Student: The target is an acyl carrier protein from Pseudomonas, with this sequence: MDRFAIEKKVIRYVCELAGVEQIAKTDELFSSGRLTSLKALSLIQWMESTFSIAVEGRDISPDNLRSVEAVSRFIELKTSR

The binder is a nanobody, numbered sequentially rather than by an antibody scheme, and it starts as: QVQLQESGGGLVQAGGSLRLSCAASAANVRFVLVGWYRQAPGKERAAAAAALGEDSTSAADSVKGRFTISRDNAKNTVYLQMNSLKPEDTAVYYCAAVISRPGSGLYWGQGTQVTVSS

Computed backbone of the complex, before any changes:
Amino acid sequence: MDRFAIEKKVIRYVCELAGVEQIAKTDELFSSGRLTSLKALSLIQWMESTFSIAVEGRDISPDNLRSVEAVSRFIELKTSR
Amino acid sequence: QVQLQESGGGLVQAGGSLRLSCAASAANVRFVLVGWYRQAPGKERAAAAAALGEDSTSAADSVKGRFTISRDNAKNTVYLQMNSLKPEDTAVYYCAAVISRPGSGLYWGQGTQVTVSS
């Protein structure tokens, strides 16, 4: 699945989780309060089921999860391996 | 292999309290992200409460203020304190976690039944 397709799925799900109609790819997801720890759990579950990847403890970091752009890059890397 | 084991479920009257436990089977396990899902009859499993790291916790609106997640790192155990229970809280409760060990994603417990009678 290419990066653009991944990103479209991520945007749609993150908007649903945050309760917003739109979100910029670089918007902060957690530090802004848009997503809570409960929604982080939902996001991780959704990522694993949707893309058939494993999100390990070391993967849970701002570098991977801070924004739609970061999440999409992480998913792309995990699916290409 | 690390396994998660829930305990503490059962039958309780409305307005009562119950504490669920989720214990990891291996020593020196840190919970990086942990939570409780529940699945009521005929419904999809939904997240009820979660903790990220040591200090970040949150709960679903339907249980906010009534359910509290906590942990005891020395015992590799996570708890869900459920207060002011209602019949609509009746569900199978599942512990789910991402742990510090490499090689695996979310671990799931087998589930524990909570039944709240009116």

Where does it sit?

Tutor: On a largely helical patch running from the target's Thr36 to Glu48, together with Val55 to Ile60. Nothing here has been made or tested; structures and binding effects alike are predictions.

Student: The binder's Gly35, in CDR1, grazes the target's Leu41. Should I expect G35E to boost binding?

Tutor: No, expect a steep decline, with no reliable pose. A charged side chain probably fits badly against that leucine.

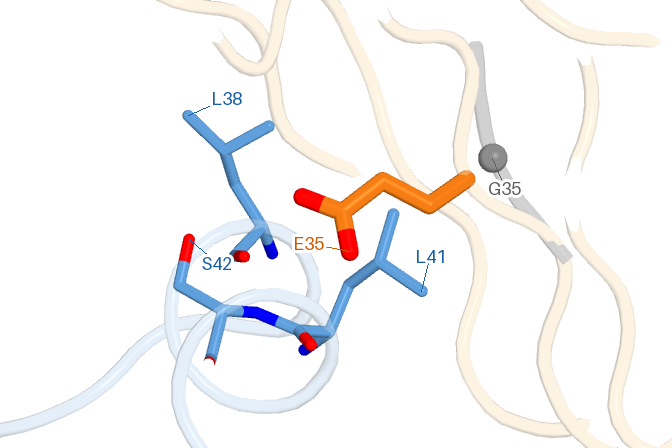
G35E, overlaid on the earlier pose, near the target's Leu38, Leu41 and Ser42, with old side chains gray, new ones orange and target residues blue. Dashes in these pictures mark polar contacts in a single prediction; a bond that most other predictions lack is treated as absent in the text.

Student: In CDR2, Ser58 hydrogen-bonds to the target's Thr36, Ser37 and Leu38. In CDR3, Ile99 brushes its Gly57, and Ser104 its Ala54 to Glu56. Which way would S58D, I99T and S104A together move binding?

Tutor: Upward, the predictions say, making this the best design so far. Asp58 bonds to the target's Thr36 and Ser37 and rests against Leu38. Thr99 forms a backbone bond with its Gly57, while Ala104 stays peripheral. No single swap can take the credit.

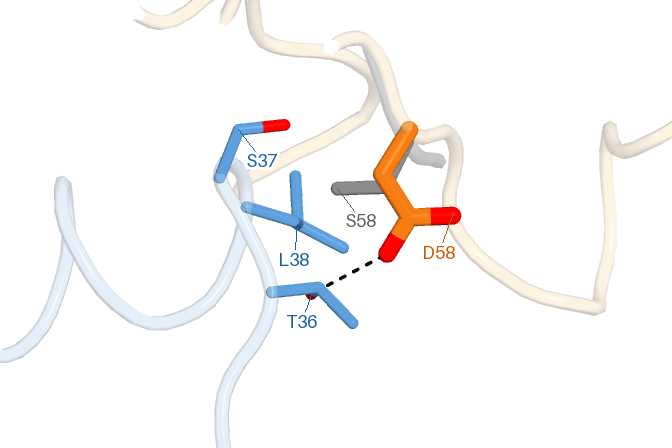
S58D beside the target's Thr36, Ser37 and Leu38.

Student: Val98, in CDR3, lies against the target's Glu56 and Ile60. Does V98P raise binding?

Tutor: It doesn't; predicted binding falls sharply. Proline keeps both contacts, but packing on the target's Gly57, Leu38 and Gln45 disappears elsewhere. Its rigid backbone may distort the loop.

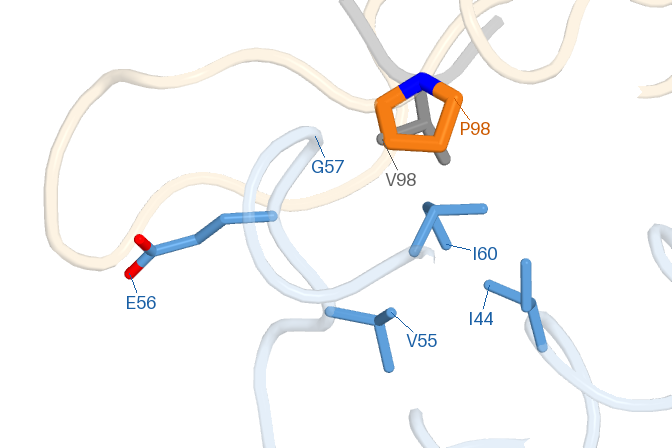
V98P with the target's Ile44, Glu56 and Ile60.

Student: The binder's Thr57 skims the target's Ser37, Gly105 skims its Glu48, Ala54 and Val55, and Leu106 meets Gln45 and bonds to Glu48. Do T57I, G105Y and L106M together gain affinity?

Tutor: No, predicted affinity drops greatly. Tyr105 reaches the target's Ala54, but Met106 keeps only glancing contacts, and the binder's Gly103 loses its bond to the target's Glu56. Rearrangement of CDR3 is a plausible cause.

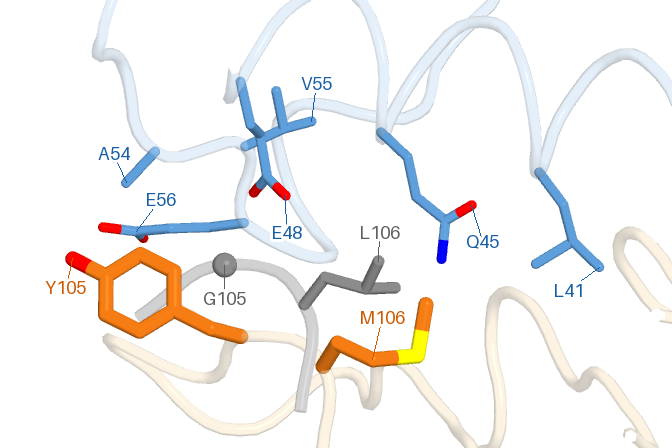
L106M and G105Y near the target's Gln45, Glu48 and Ala54.

Student: Ala51, in CDR2, hardly reaches the target's Ser37. Is the A51L variant a stronger binder?

Tutor: Yes, it is predicted to be stronger, and becomes the best design so far. Leucine touches the target just as lightly, so contacts don't explain the gain.

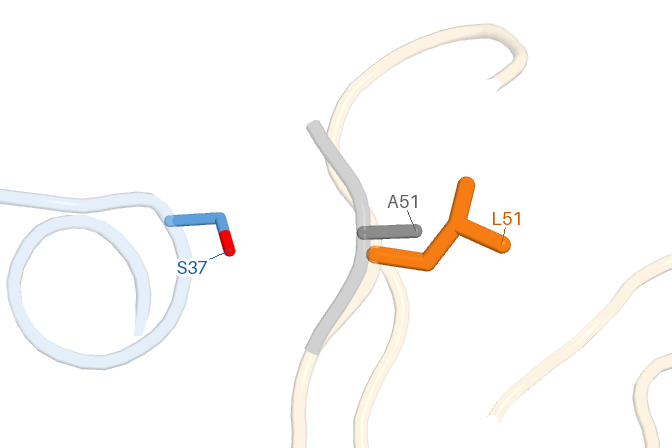
A51L near the target's Ser37.

Student: Val32, in CDR1, sits against the target's Gly57 and Ile60. What is the impact of V32D?

Tutor: Modelled binding strength decreases greatly. Aspartate loses the target's Ile60, and two CDR2 backbone bonds to its Ser37 go too. Charge probably suits this nonpolar spot poorly.

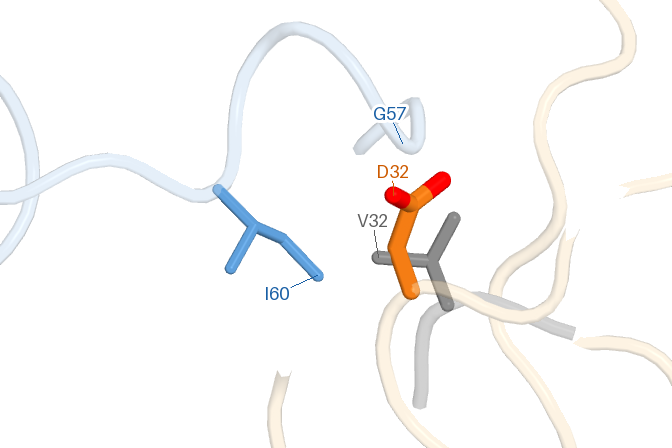
V32D beside the target's Gly57 and Ile60.

Student: The binder's Asp58 holds the target's Thr36 to Leu38, Val98 meets its Glu56 and Ile60, and Pro102 grazes Glu56. Should I expect a boost from D58N, V98Y and P102Y?

Tutor: No, expect little change, so the best design so far stays. Asn58 keeps aspartate's contacts. Tyr98 reaches the target's Ile44, Val55 and Ile60 and bonds to Glu48, but Tyr102 finds no lasting partner and the binder's Gly103 loses its bond. Gains and losses may cancel.

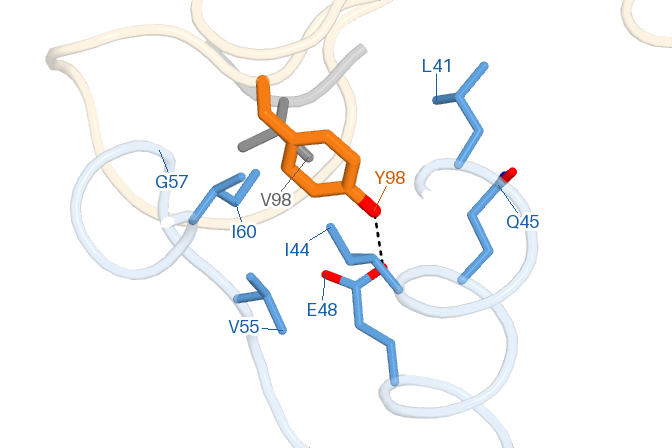
V98Y among the target's Ile44, Glu48, Val55 and Ile60.

Student: The binder's Gly35, Leu51 and Ala104 lightly touch the target's Leu41, Ser37 and Ala54 to Glu56, respectively. In what direction would G35S, L51T and A104D move binding?

Tutor: Far downward, by prediction. Ser35 presses on the target's Leu41, Thr51 loses contact, and the binder's Ala50 lets go of Leu41 and its Ser37 bond. Asp104 might also repel the target's Glu56, but the causes can't be separated.

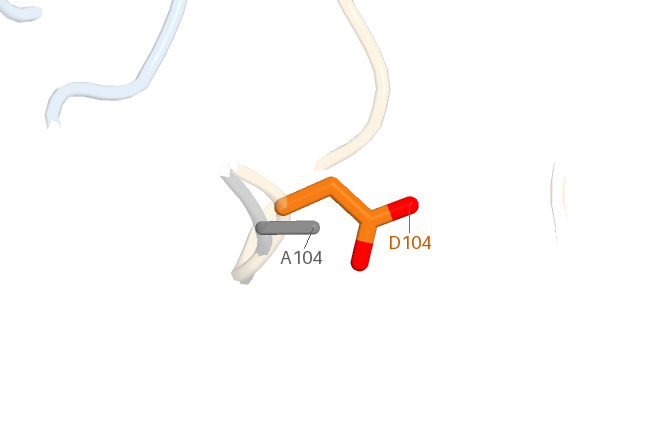
A104D, with no target residue close enough to draw.

Student: Leu33, in CDR1, nestles against the target's Leu41 and Ile60. Say whether L33M raises binding.

Tutor: It doesn't; it lowers predicted binding. Methionine adds the target's Ala40 and Ile44, yet the binder's Ala50 and Asp58 lose backbone bonds to Ser37. The longer chain may shift the fit.

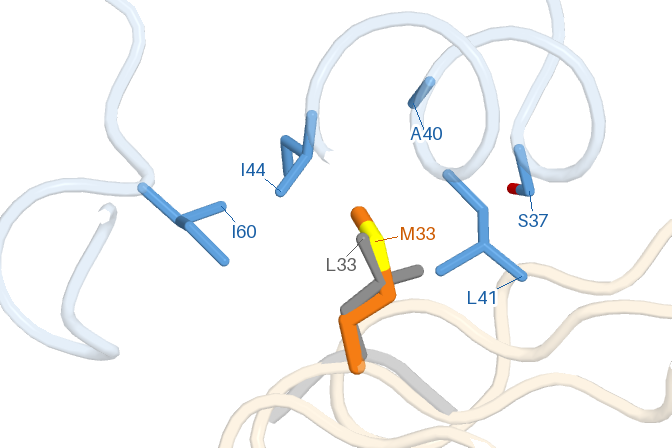
L33M among the target's Ala40, Leu41, Ile44 and Ile60.

Student: The binder's Leu51 just brushes the target's Ser37. Is L51G a gain-of-affinity swap?

Tutor: No, it greatly reduces computed affinity. Glycine makes no steady contact, and neighbouring Ala50 loses its hold on the target's Ser37. Leucine may help by supporting the shape of CDR2.

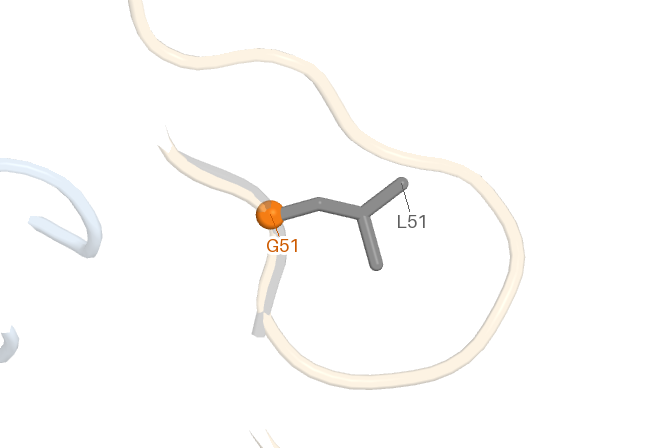
L51G, with no target residue within drawing range.

Student: The binder's Val98 still contacts the target's Glu56 and Ile60. Is the variant with V98Y alone stronger?

Tutor: Yes, stronger in the predictions, and now the best design so far. The ring covers the target's Ile44, Val55 and Ile60, and tyrosine bonds to Glu48, so it seems suited to a greasy patch with a polar rim. D58N, P102Y or both probably masked this benefit earlier.

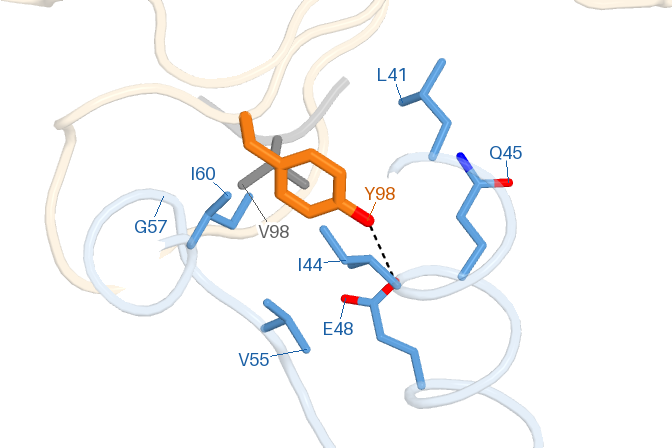
V98Y with the target's Ile44, Glu48, Val55 and Ile60.

Student: The binder's Asp58 bonds to the target's Thr36 and Ser37, while Thr99 and Ala104 lightly touch the region around its Gly57. What impact do the reversions D58S, T99I and A104S have?

Tutor: Predicted binding strength decreases sharply. Ser58 bonds to the target's Ser37 and Leu38, and Ser104 to its Gly57 and Arg58, but the binder's Val32 loses Gly57 and Gly103 loses Glu56. The new hydrogen bonds apparently don't compensate.

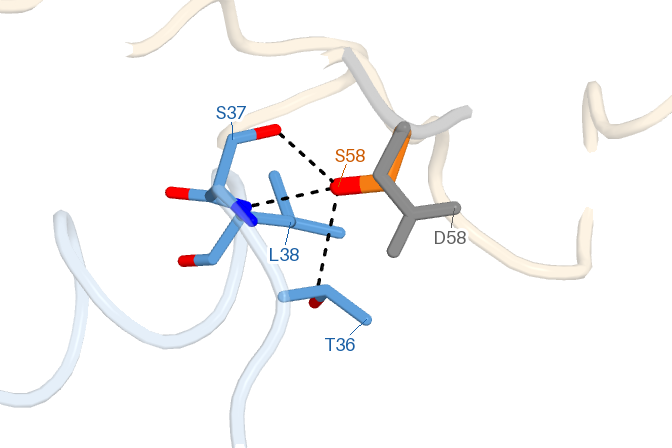
D58S beside the target's Thr36, Ser37 and Leu38.

Student: The binder's Leu33 now lies against the target's Ala40, Leu41 and Ile60. Should I expect L33K to boost binding?

Tutor: No, expect a large decline, and no dependable pose. Burying lysine's charge among those nonpolar residues is probably costly.

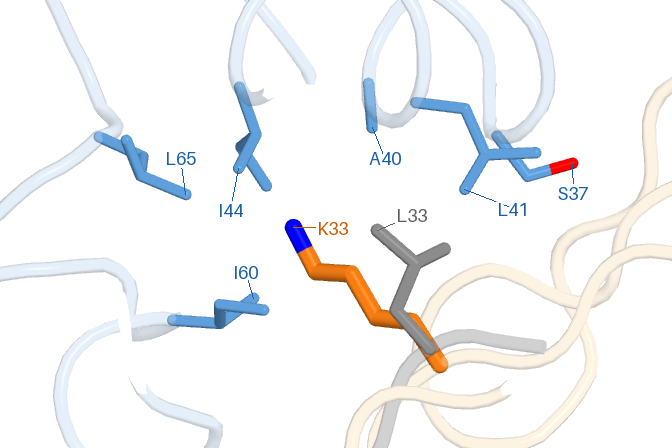
L33K, overlaid on the earlier pose, near the target's Ala40, Leu41 and Ile60.

Student: The binder's Asp58 sits against the target's Thr36 and Leu38, bonding to Thr36 and Ser37. Where would D58F move binding?

Tutor: Steeply downward in the modelling, with no convincing pose. Phenylalanine's side chain can't form those hydrogen bonds and may be too bulky here.

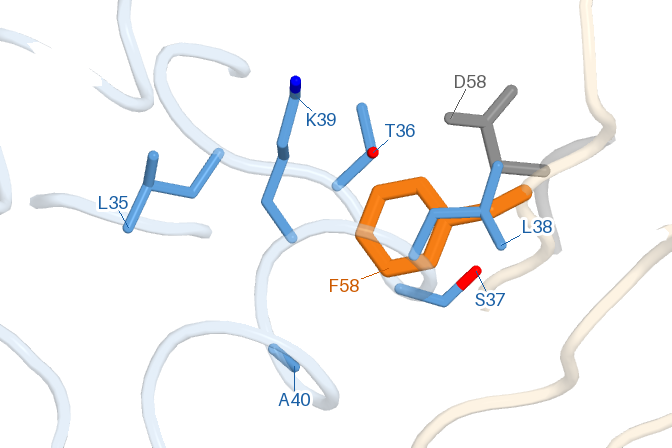
D58F, overlaid on the earlier pose, near the target's Thr36, Ser37 and Leu38.

Student: Back to the binder's Leu33, amid the target's Ala40, Leu41 and Ile60. Does L33D raise binding?

Tutor: It doesn't; predicted binding plunges, and the pose is uncertain. Both charges fare far worse than leucine, and methionine is plainly worse, suggesting that hydrophobicity and shape both matter.

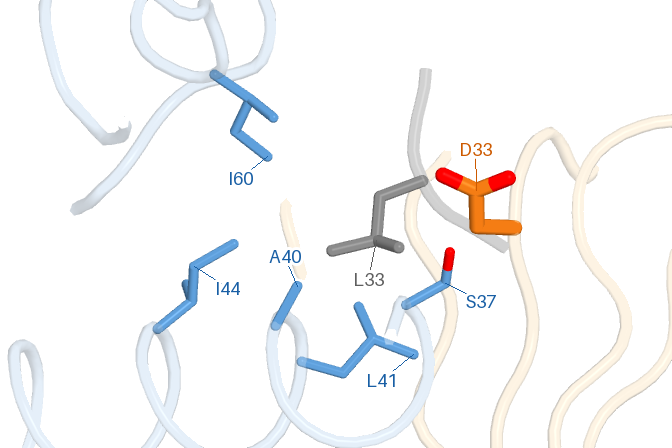
L33D near the target's Ala40, Leu41 and Ile60.

Student: The binder's Tyr98 covers the target's Ile44, Val55 and Ile60 and bonds to Glu48. Does Y98P improve affinity?

Tutor: No, it cuts computed affinity heavily. Of those partners, proline keeps only Ile60. It likely lacks the reach and may again strain the loop.

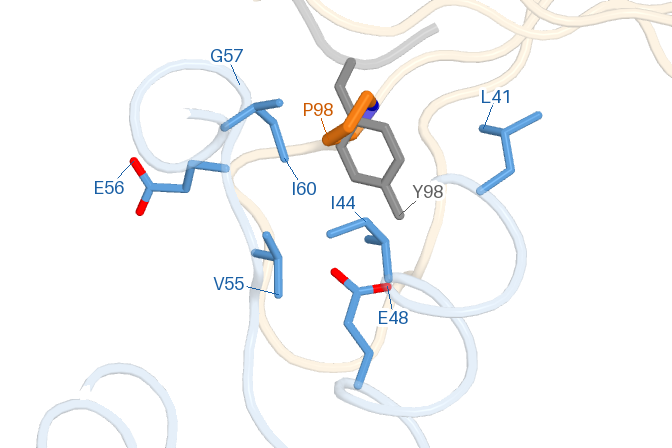
Y98P with the target's Ile44, Glu48, Val55 and Ile60.

Student: Besides Tyr98 on that patch, the binder has Leu51 grazing the target's Ser37 and Thr99 grazing its Gly57 and Arg58. Is the L51A, Y98I and T99I variant stronger?

Tutor: No, it is predicted to be much weaker. Ile98 touches the target's Ile44, Glu56 and Ile60 but can't bond to Glu48. The binder's Tyr37 and Ala50 also lose bonds, to Gln45 and Ser37 respectively. Any of the swaps could contribute.

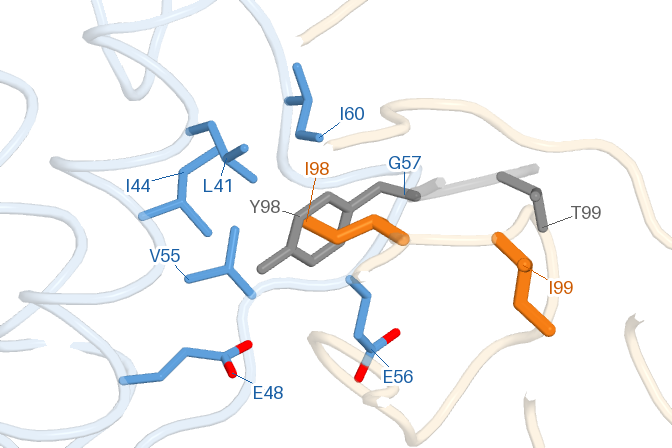
Y98I and T99I near the target's Ile44, Glu56, Gly57 and Ile60.

Student: The binder's Thr99 only skims the target's Gly57 and Arg58. What is the impact of T99I alone?

Tutor: Predicted binding strength decreases greatly, and no trustworthy pose emerges. Such light contacts don't explain that; threonine may help set the conformation of CDR3.

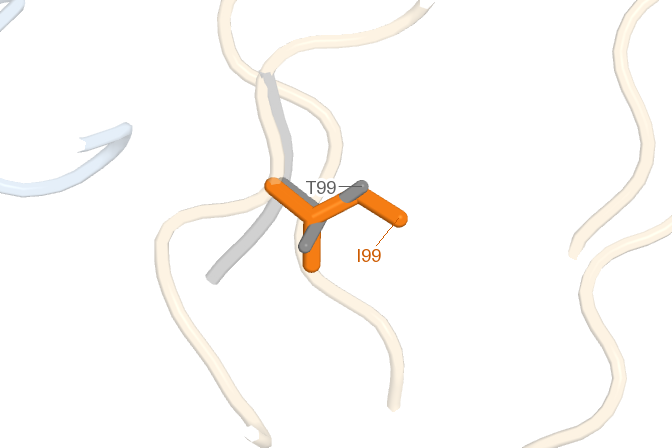
T99I, overlaid on the earlier pose, with no target residue near enough to draw.

Student: Which design comes out best overall?

Tutor: The one carrying A51L, S58D, V98Y, I99T and S104A. It is predicted to bind far better than the start, with a confidently modelled interface. Its sequence is: QVQLQESGGGLVQAGGSLRLSCAASAANVRFVLVGWYRQAPGKERAAAAALLGEDSTDAADSVKGRFTISRDNAKNTVYLQMNSLKPEDTAVYYCAAYTSRPGAGLYWGQGTQVTVSS

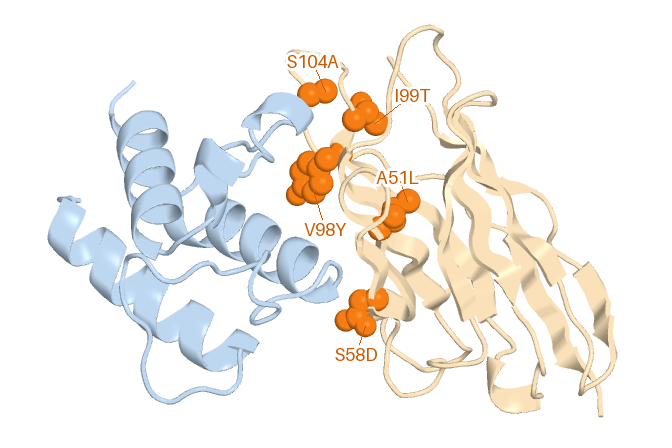
The final complex, with the target pale blue, the binder pale orange and side chains changed from the start as orange spheres.

Student: So what does this target want from a binder?

Tutor: The predictions favor nonpolar cover for the target's Ala40, Leu41, Ile44 and Ile60, supplied by the binder's Val32, Leu33 and Tyr98, with that tyrosine also bonding to the target's Glu48. At the target's Thr36 to Leu38, they favor a compact polar residue such as the binder's Asp58, alongside Ala50 and its backbone bond. The binder's Tyr37 and Gly103 add bonds to the target's Gln45 and Glu56. Leucine at binder position 51 and threonine at 99 are favored despite scant contact.

They disfavor charge at binder positions 32, 33 and 35, methionine at 33, glycine at 51, phenylalanine at 58, proline at 98 and isoleucine at 99.